# Mutating a helical minibinder against a bacterial adenylyltransferase

The starting design is a 63-residue minibinder that lays two helices against its target, a probable bacterial nicotinate-nucleotide adenylyltransferase. Every structure and outcome here is a computer prediction; no binding was measured.

Target sequence: MTLAILGGTFNPVHFGHLYLAEEVRSQFHFDRIIFVPANIPVHKQIDSLIGAQHRLQMLKVATESYPELLVDDCELKRGGNSYTIDTVREILSRYHGVKNPGLIIGDDLLEDYSTWKEATKLAAMVNLIIAQRISPARKDMDIPCTYIENTLLPVSSSQIRERISRGLSVRSLVPEEVIRYIESNELYSR

Starting binder: DFRDLFGRDDDDRALRRAMHLYFSLLEERQQARRQGGSPRALRSIRRRIRAAAELFQALLDAQ

The predicted pose of the binder on its target:
């Protein structure tokens, strides 16, 4: 079985995440994409961060119709800061027969990759897959990585949170099941 | 109030069209790859995908 890991805060999950996962699955022929919500994200500002159980539940409702998209709560169960090397170790221990899983990261995170916990060892354990934006922060990398072929759809969770607080529609950005969850739990309001 | 969370449909229409264009082009690219499409045809589809993503971003920035 082949799989790739897509880590993130998912605050909330949106079509950008879902279609990135499908693009990577198609281009690289993975059997599964595993969404892993962060407990305490180490690379993001923590304003407007809703509770981890809400982010987990939104991922579950967003993916439940797609058997190839899995959600793993290992970072939430582990607690503390969410370091990617620890997640990869836990996924490898849980999913037998997996060697060198894909690790999907945005090109905006690539600049600081060398500062990640055990970054060199992590790069040796994974197939590092870079998702590029319209205006990528292209850098020469000393580590092996592969770019996806297509420019990402530029959807961000912060744009979604801002639109909700302003009473603007998010129907084109967020799955309907996630919108119903946000609405029912009064998340991101003003 | 539910209506406030969903916003006004007119504000969202252009974004939705741009998103649908983007995903229809992804499907067109996938079909072309399955059928052994030429490198030229695949490059043309990729350029159109980028243009659709740029349109989507411009519409989002305008709101």
């Amino acid at each position: 079985m082949t799989l790739a890991i897509l880590g993130g805060t998912f605050n909330p999950v949106h079509f950008g995440h879902l279609y990135l996962a499908e693009e990577v699955r198609s281009q690289f022929h993975f059997d599964r994409i595993i969404f892993v919500p962060a407990n305490i994200p180490v690379h993001k500002q923590i304003d407007s961060l809703i509770g981890a159980q809400h982010r987990l539940q939104m991922l579950k409702v967003a993916t439940e119709s797609y058997p190839e998209l899995l959600v793993d709560d290992c970072e939430l169960k582990r607690g503390g800061n969410s370091y990617t090397i620890d997640t990869v170790r836990e996924i490898l221990s849980r999913y037998h027969g997996v060697k060198n899983p894909g690790l999907i990261i945005g090109d905006d995170l690539l600049e600081d990759y060398s500062t990640w916990k055990e970054a060199t060892k992590l790069a040796a354990m994974v197939n590092l897959i870079i998702a590029q934006r319209i205006s990528p922060a292209r850098k020469d990398m000393d580590i092996p990585c592969t770019y996806i072929e297509n420019t990402l759809l530029p959807v961000s969770s912060s744009q979604i949170r801002e639109r909700i607080s302003r009473g603007l529609s998010v129907r084109s950005l967020v799955p309907e099941e996630v919108i119903r969850y946000i609405e029912s739990n009064e998340l991101y309001s003003r | 109030d539910f209506r406030d969370l969903f916003g006004r449909d007119d504000d969202d229409r252009a974004l939705r069209r741009a998103m649908h264009l983007y995903f229809s082009l992804l499907e067109e690219r996938q079909q072309a790859r399955r059928q052994g499409g030429s490198p030229r045809a695949l490059r043309s589809i990729r350029r159109r995908i980028r243009a659709a993503a740029e349109l989507f971003q411009a519409l989002l920035d305008a709101q």

At the center, the binder's Met19, Tyr22 and Phe23 on helix 1 and Phe56 on helix 2 gather around target Leu153. Polar contacts flank this core. On one side, binder Asp9 and Asp12 meet the target loop spanning Ser169 to Ser172. On the other, binder Arg29 and Arg33 form salt bridges with target Glu23 and Glu149, respectively.

Each trial mutates the baseline, the best design so far, and is judged against it.

## Trial 1: F56Y

The predicted effect of F56Y on affinity is detrimental. Binder Phe56 rests against target Leu153, Pro154, Val155 and Leu173. Tyrosine adds a hydroxyl that may be costly to bury among these nonpolar side chains, although the variant cannot be placed reliably enough to tell. The starting design remains the baseline.

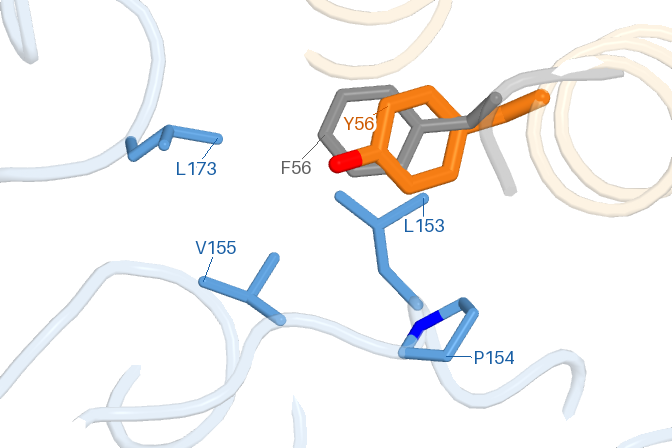
F56Y, with the old side chain in gray, the new one in orange, and target Leu153, Pro154, Val155 and Leu173 in blue. These views use one predicted model apiece and draw its polar contacts as dashes; the discussion ignores those that don't recur across predictions.

## Trial 2: F2M

As modelled, F2M leaves the stability of the complex about unchanged. Binder Phe2, at the start of helix 1, leans on target Glu183, which methionine only grazes. This peripheral contact seems to contribute little, and the mutation is not kept.

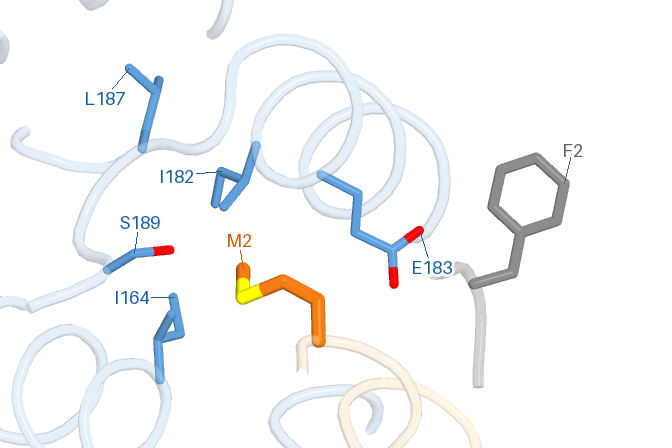
F2M near target Ile164, Ile182, Glu183 and Leu187, with the old binder overlaid on the new pose.

## Trial 3: L26R + Q63F

With L26R + Q63F, predicted affinity is maintained. On helix 1, the new Arg26 forms a salt bridge with target Glu23, but binder Arg29 loses its own to that residue. At the binder's C-terminus, phenylalanine gives up the hydrogen bonds of Gln63 to target Arg163 and Arg166. Gains and losses may cancel, and the baseline stands.

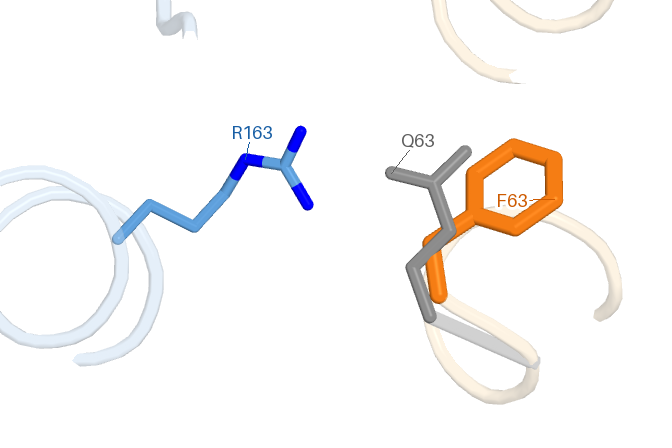
Q63F beside target Arg163.

## Trial 4: D12E + Y22F

For D12E + Y22F, the computed call is worse. Binder Asp12 hydrogen-bonds to target Ser169 and Ser172, and binder Tyr22 to the backbone of target Thr151 and Leu153. Glutamate lengthens the first side chain, while phenylalanine removes the hydroxyl from the second. Either could disrupt these bonds, but the variant has no dependable pose to inspect. Neither is kept.

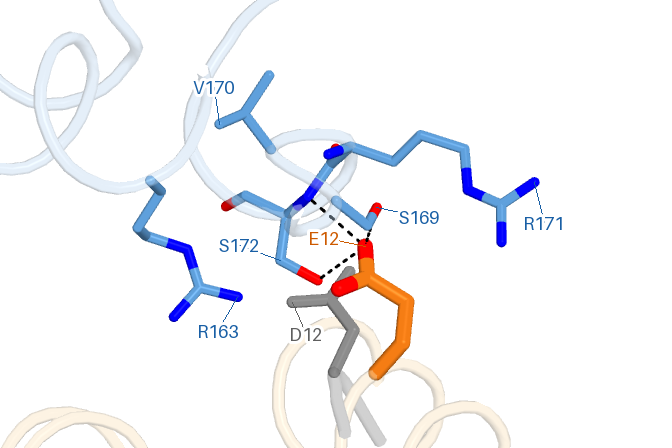
D12E among target Arg163, Ser169, Val170, Arg171 and Ser172.

## Trial 5: F2M + G7P

The bottom line on F2M + G7P is that predicted binding is essentially unaffected. Binder Gly7 only brushes target Gly167 and Ser169, and neither new residue makes a lasting contact. The salt bridge from binder Asp9 to target Arg171 also disappears. Proline usually disturbs a helix, so its tolerance suggests that this end carries little load. The baseline is unchanged.

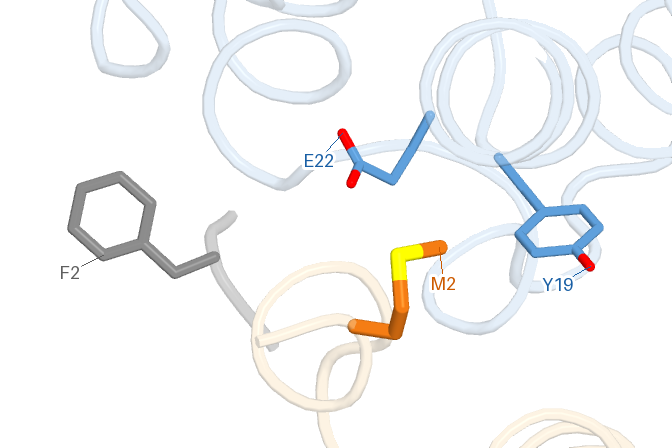
F2M with target Tyr19 and Glu22, the old binder overlaid on the new pose.

## Trial 6: L26H + F56I

The model suggests that L26H + F56I leaves affinity far higher than before. Binder His26, like the leucine it replaces, only skims target Glu23 and Asn150. Binder Ile56 keeps just target Pro154 from the patch that phenylalanine covered. Meanwhile, binder Leu15 gains contact with target Leu173, and binder Phe23 with target Phe15.

A smaller nonpolar residue at position 56 may let helix 1 settle more snugly, but neither mutation is tested alone. Both enter the baseline.

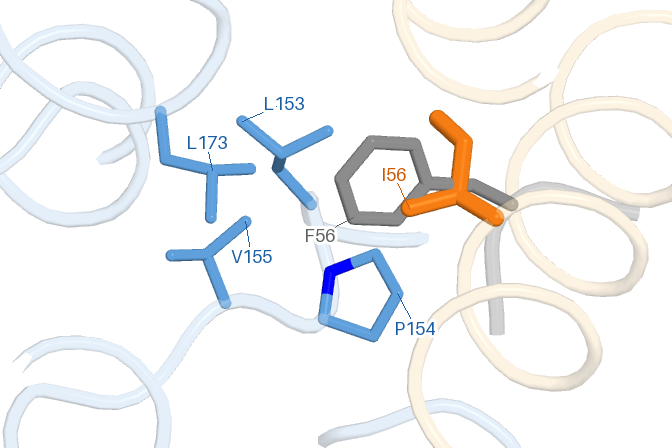
F56I beside target Leu153, Pro154, Val155 and Leu173.

## Trial 7: D12H + L60I

The expected effect of D12H + L60I on affinity is strongly detrimental. In the current baseline, binder Asp12 forms a salt bridge with target Arg163, and Leu60 on helix 2 lies against target Gln159 and Leu173. The variant sits differently, with His12 just reaching target Pro154 and Ile60 against target Asn150. Either the lost charge or the altered branching could be responsible. Both mutations are dropped.

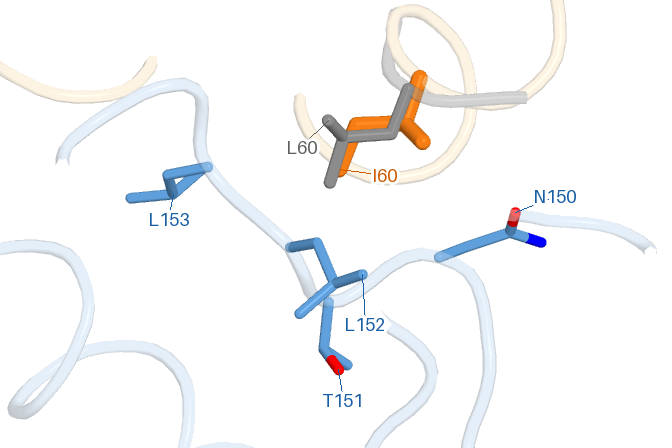
L60I with target Asn150, Thr151, Leu152 and Leu153, the old binder overlaid on the new pose.

## Trial 8: R29Y + L60D

R29Y + L60D is predicted to destabilize the complex severely. Binder Arg29 pairs with target Glu23 and Glu149, which neutral tyrosine cannot do by charge. Aspartate at binder position 60 puts a charge where leucine met target Leu173. Both are plausible costs, though the variant's placement is too uncertain to confirm either. The baseline stays.

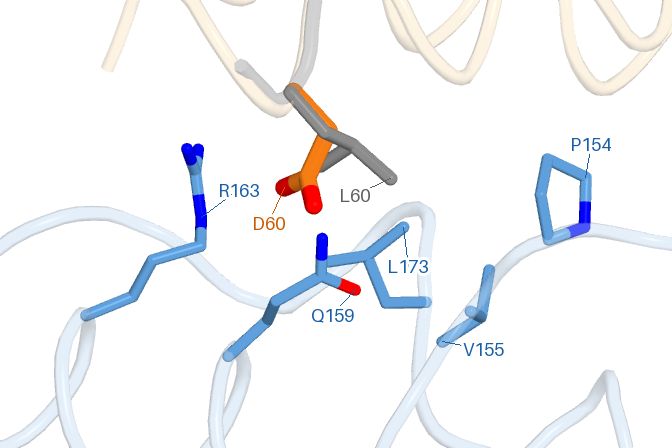
L60D near target Val155, Gln159, Arg163 and Leu173, with the variant overlaid on the earlier pose.

## Trial 9: L15V + L60A

With L15V + L60A, predicted affinity worsens sharply. Binder Leu15 and Leu60 reach target Leu173 from different helices. With both shortened, the binder adopts another pose, in which Val15 grazes target Pro154 and Ala60 has no stable partner. This suggests that at least one of the leucines is needed for its reach, and both remain.

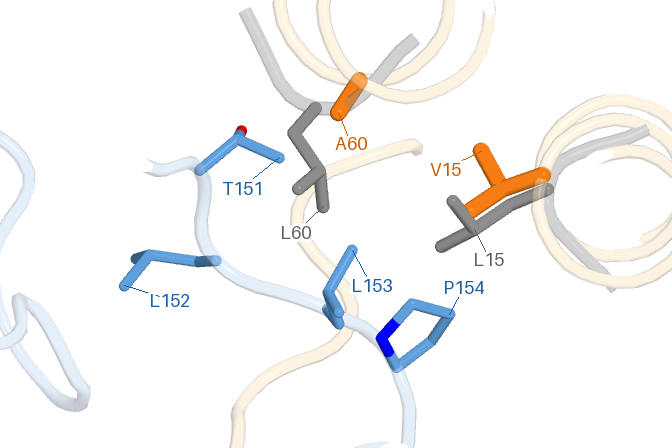
L15V + L60A with target Thr151, Leu152, Leu153 and Pro154, the old binder overlaid on the new pose.

## Trial 10: R16D

For R16D, the computed call is better. Binder Arg16 on helix 1 rests against target Ser172, and in the starting design it lies close to the likewise positive target Arg171. Aspartate hydrogen-bonds to that serine and reverses the charge, which probably suits this loop better. Binder Met19 also gains contact with target Val155 while losing target Phe15. As a lone mutation, R16D earns the credit and joins the baseline.

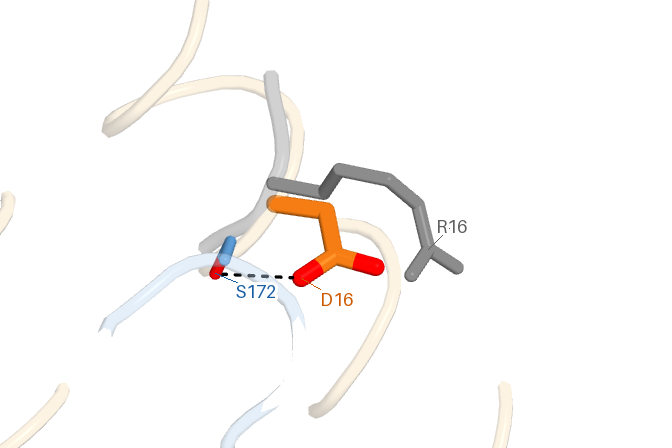
R16D beside target Ser172.

## Trial 11: Q30R + R50Y

The bottom line on Q30R + R50Y is much poorer predicted binding. Binder Gln30 hydrogen-bonds to target Ser26, whereas arginine there finds no lasting partner. On helix 2, Tyr50 still touches target Thr151 but lacks the hydrogen bond that Arg50 makes to the backbone of target Ile134. Each helix thus loses a polar contact, and either loss may matter. Neither mutation is kept.

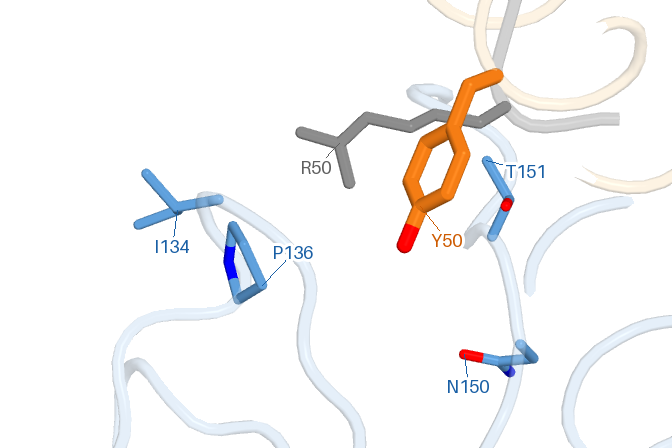
R50Y among target Ile134, Pro136, Asn150 and Thr151.

## Trial 12: D12Q + Q63S

The model suggests that D12Q + Q63S raises affinity. Binder Gln12 trades the aspartate's salt bridge with target Arg163 for a hydrogen bond, and also lies along target Ser169 and Arg171. The smaller Ser63 preserves the binder's C-terminal hydrogen bond to target Arg163, while binder Arg8 gains contact with target Leu168. Broader contact with this loop may explain the gain, which belongs to the pair. Both are carried forward.

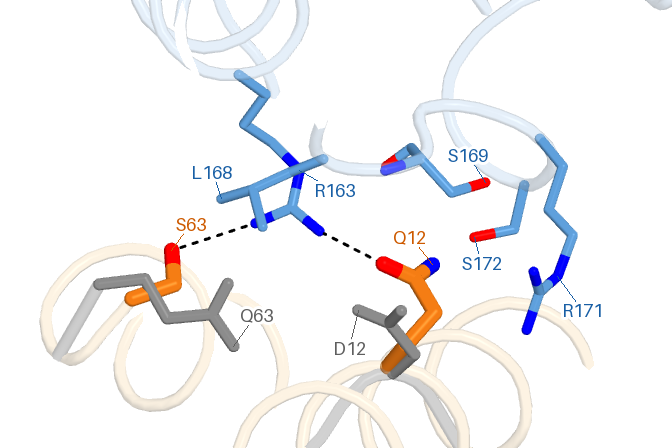
D12Q + Q63S with target Arg163, Leu168, Ser169, Arg171 and Ser172.

## Trial 13: L15N + D16E

The predicted effect of L15N + D16E on affinity is strongly detrimental. In the baseline, binder Leu15 covers target Leu173, and binder Asp16 now forms a salt bridge with target Arg171. The variant docks differently and has neither contact. Both new residues touch target Phe15, and binder Glu16 lands near the like charge of target Glu176. A polar residue at 15, a longer acid at 16, or both may fit the earlier site poorly. The baseline stands.

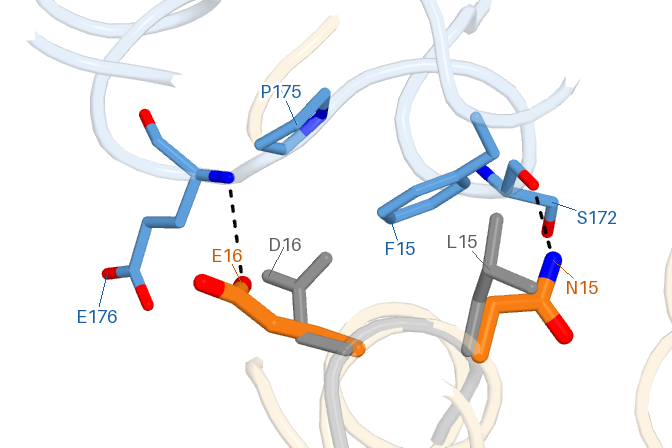
L15N + D16E with target Phe15, Ser172, Pro175 and Glu176, the old binder overlaid on the new pose.

## Trial 14: Q12A + H26R

As modelled, Q12A + H26R greatly destabilizes the complex. Alanine loses the contacts of binder Gln12 with target Arg163, Ser169 and Arg171. Binder His26, by now resting on target Tyr19, gives way to an arginine that pairs with target Glu23, and the pose shifts. Arg26 is tolerated in trial 3, which casts suspicion on Q12A, though that baseline differs. Both mutations are dropped.

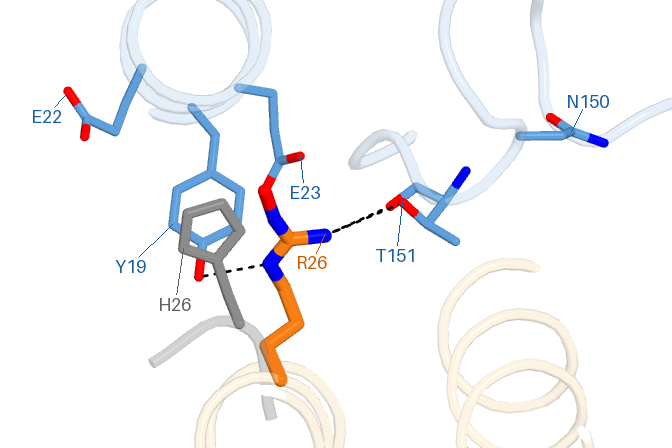
H26R among target Tyr19, Glu22, Glu23, Asn150 and Thr151.

## Trial 15: R29Q

With R29Q, predicted affinity is maintained. Glutamine gives up the salt bridges of binder Arg29 to target Glu23 and Glu149, and hydrogen-bonds to target Asn150. Binder Arg33 and Arg46 pick up contacts with target Glu149, perhaps compensating. Loss of this charge alone is therefore an unlikely explanation for trial 8. The baseline keeps Arg29.

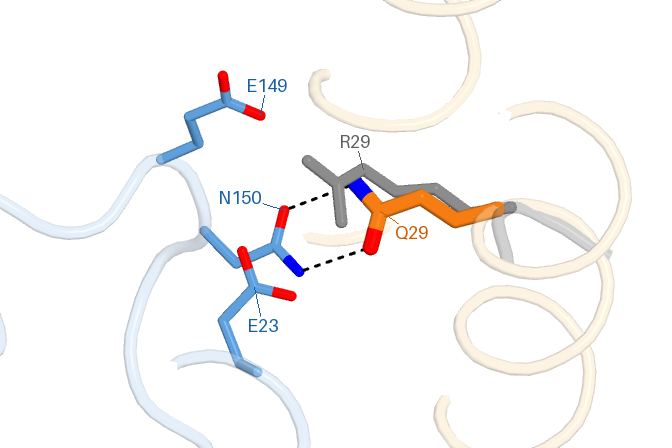
R29Q beside target Glu23, Glu149 and Asn150.

## Trial 16: F23K + L55I

For F23K + L55I, the computed call is far worse. Binder Phe23 nestles against the rings of target Phe15 and Tyr19, while Leu55 on helix 2 has no persistent contact with the target. A charge in that aromatic patch is the likelier cause, but the mutations come together and the variant yields no trustworthy pose. Neither is kept.

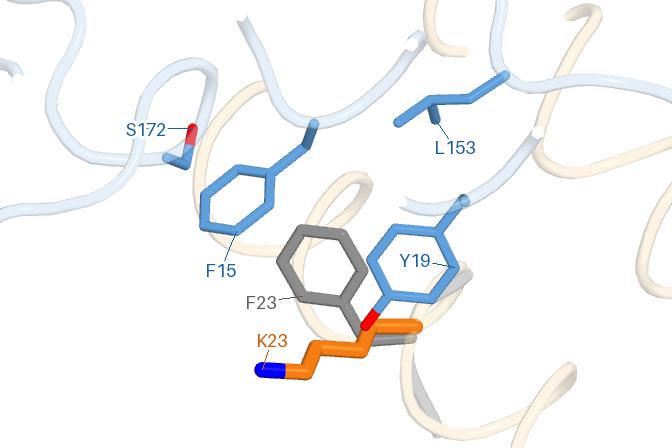
F23K near target Phe15, Tyr19, Leu153 and Ser172, with the variant overlaid on the earlier pose.

## The final design

The best design comes from trial 12 and carries D12Q + R16D + L26H + F56I + Q63S. It is predicted to bind far better than the start, and its interface is modelled with confidence.

Final binder: DFRDLFGRDDDQRALDRAMHLYFSLHEERQQARRQGGSPRALRSIRRRIRAAAELIQALLDAS

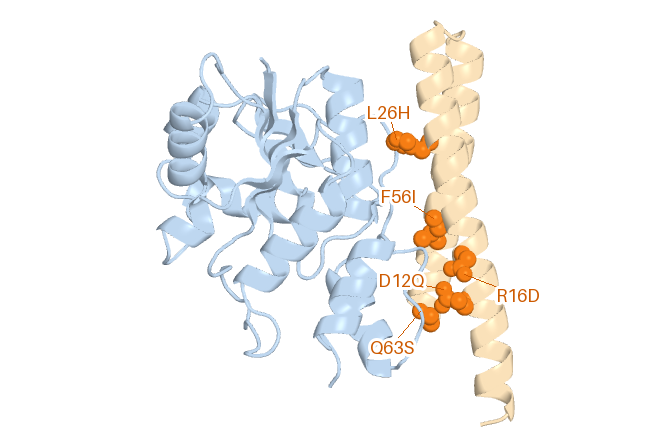
The final complex, with the target in pale blue, the binder in pale orange, and side chains that differ from the start as orange spheres.

## What this target wants from a binder

The predictions favor a nonpolar core over target Leu153, Pro154, Val155 and Leu173, supplied by binder Leu15, Met19, Ile56 and Leu60. Beside it, they favor aromatics: binder Phe23 against target Phe15 and Tyr19, and binder Tyr22 hydrogen-bonded to the target backbone.

Around target Arg163, Arg171 and Ser172, they favor hydrogen-bonding side chains: a short acid at binder position 16, and glutamine at 12 together with serine at 63. On the opposite rim, binder Gln30 and Arg50 are worth retaining, while position 29 accepts glutamine. Binder positions 2 and 7 tolerate the changes tried.

The predictions disfavor tyrosine at binder position 56. They also disfavor variants that shorten Leu15 or make it polar, replace Leu60, put a charge at 23, remove the Tyr22 hydroxyl, or place glutamate, histidine or alanine at 12, although each of those warnings rests on paired mutations.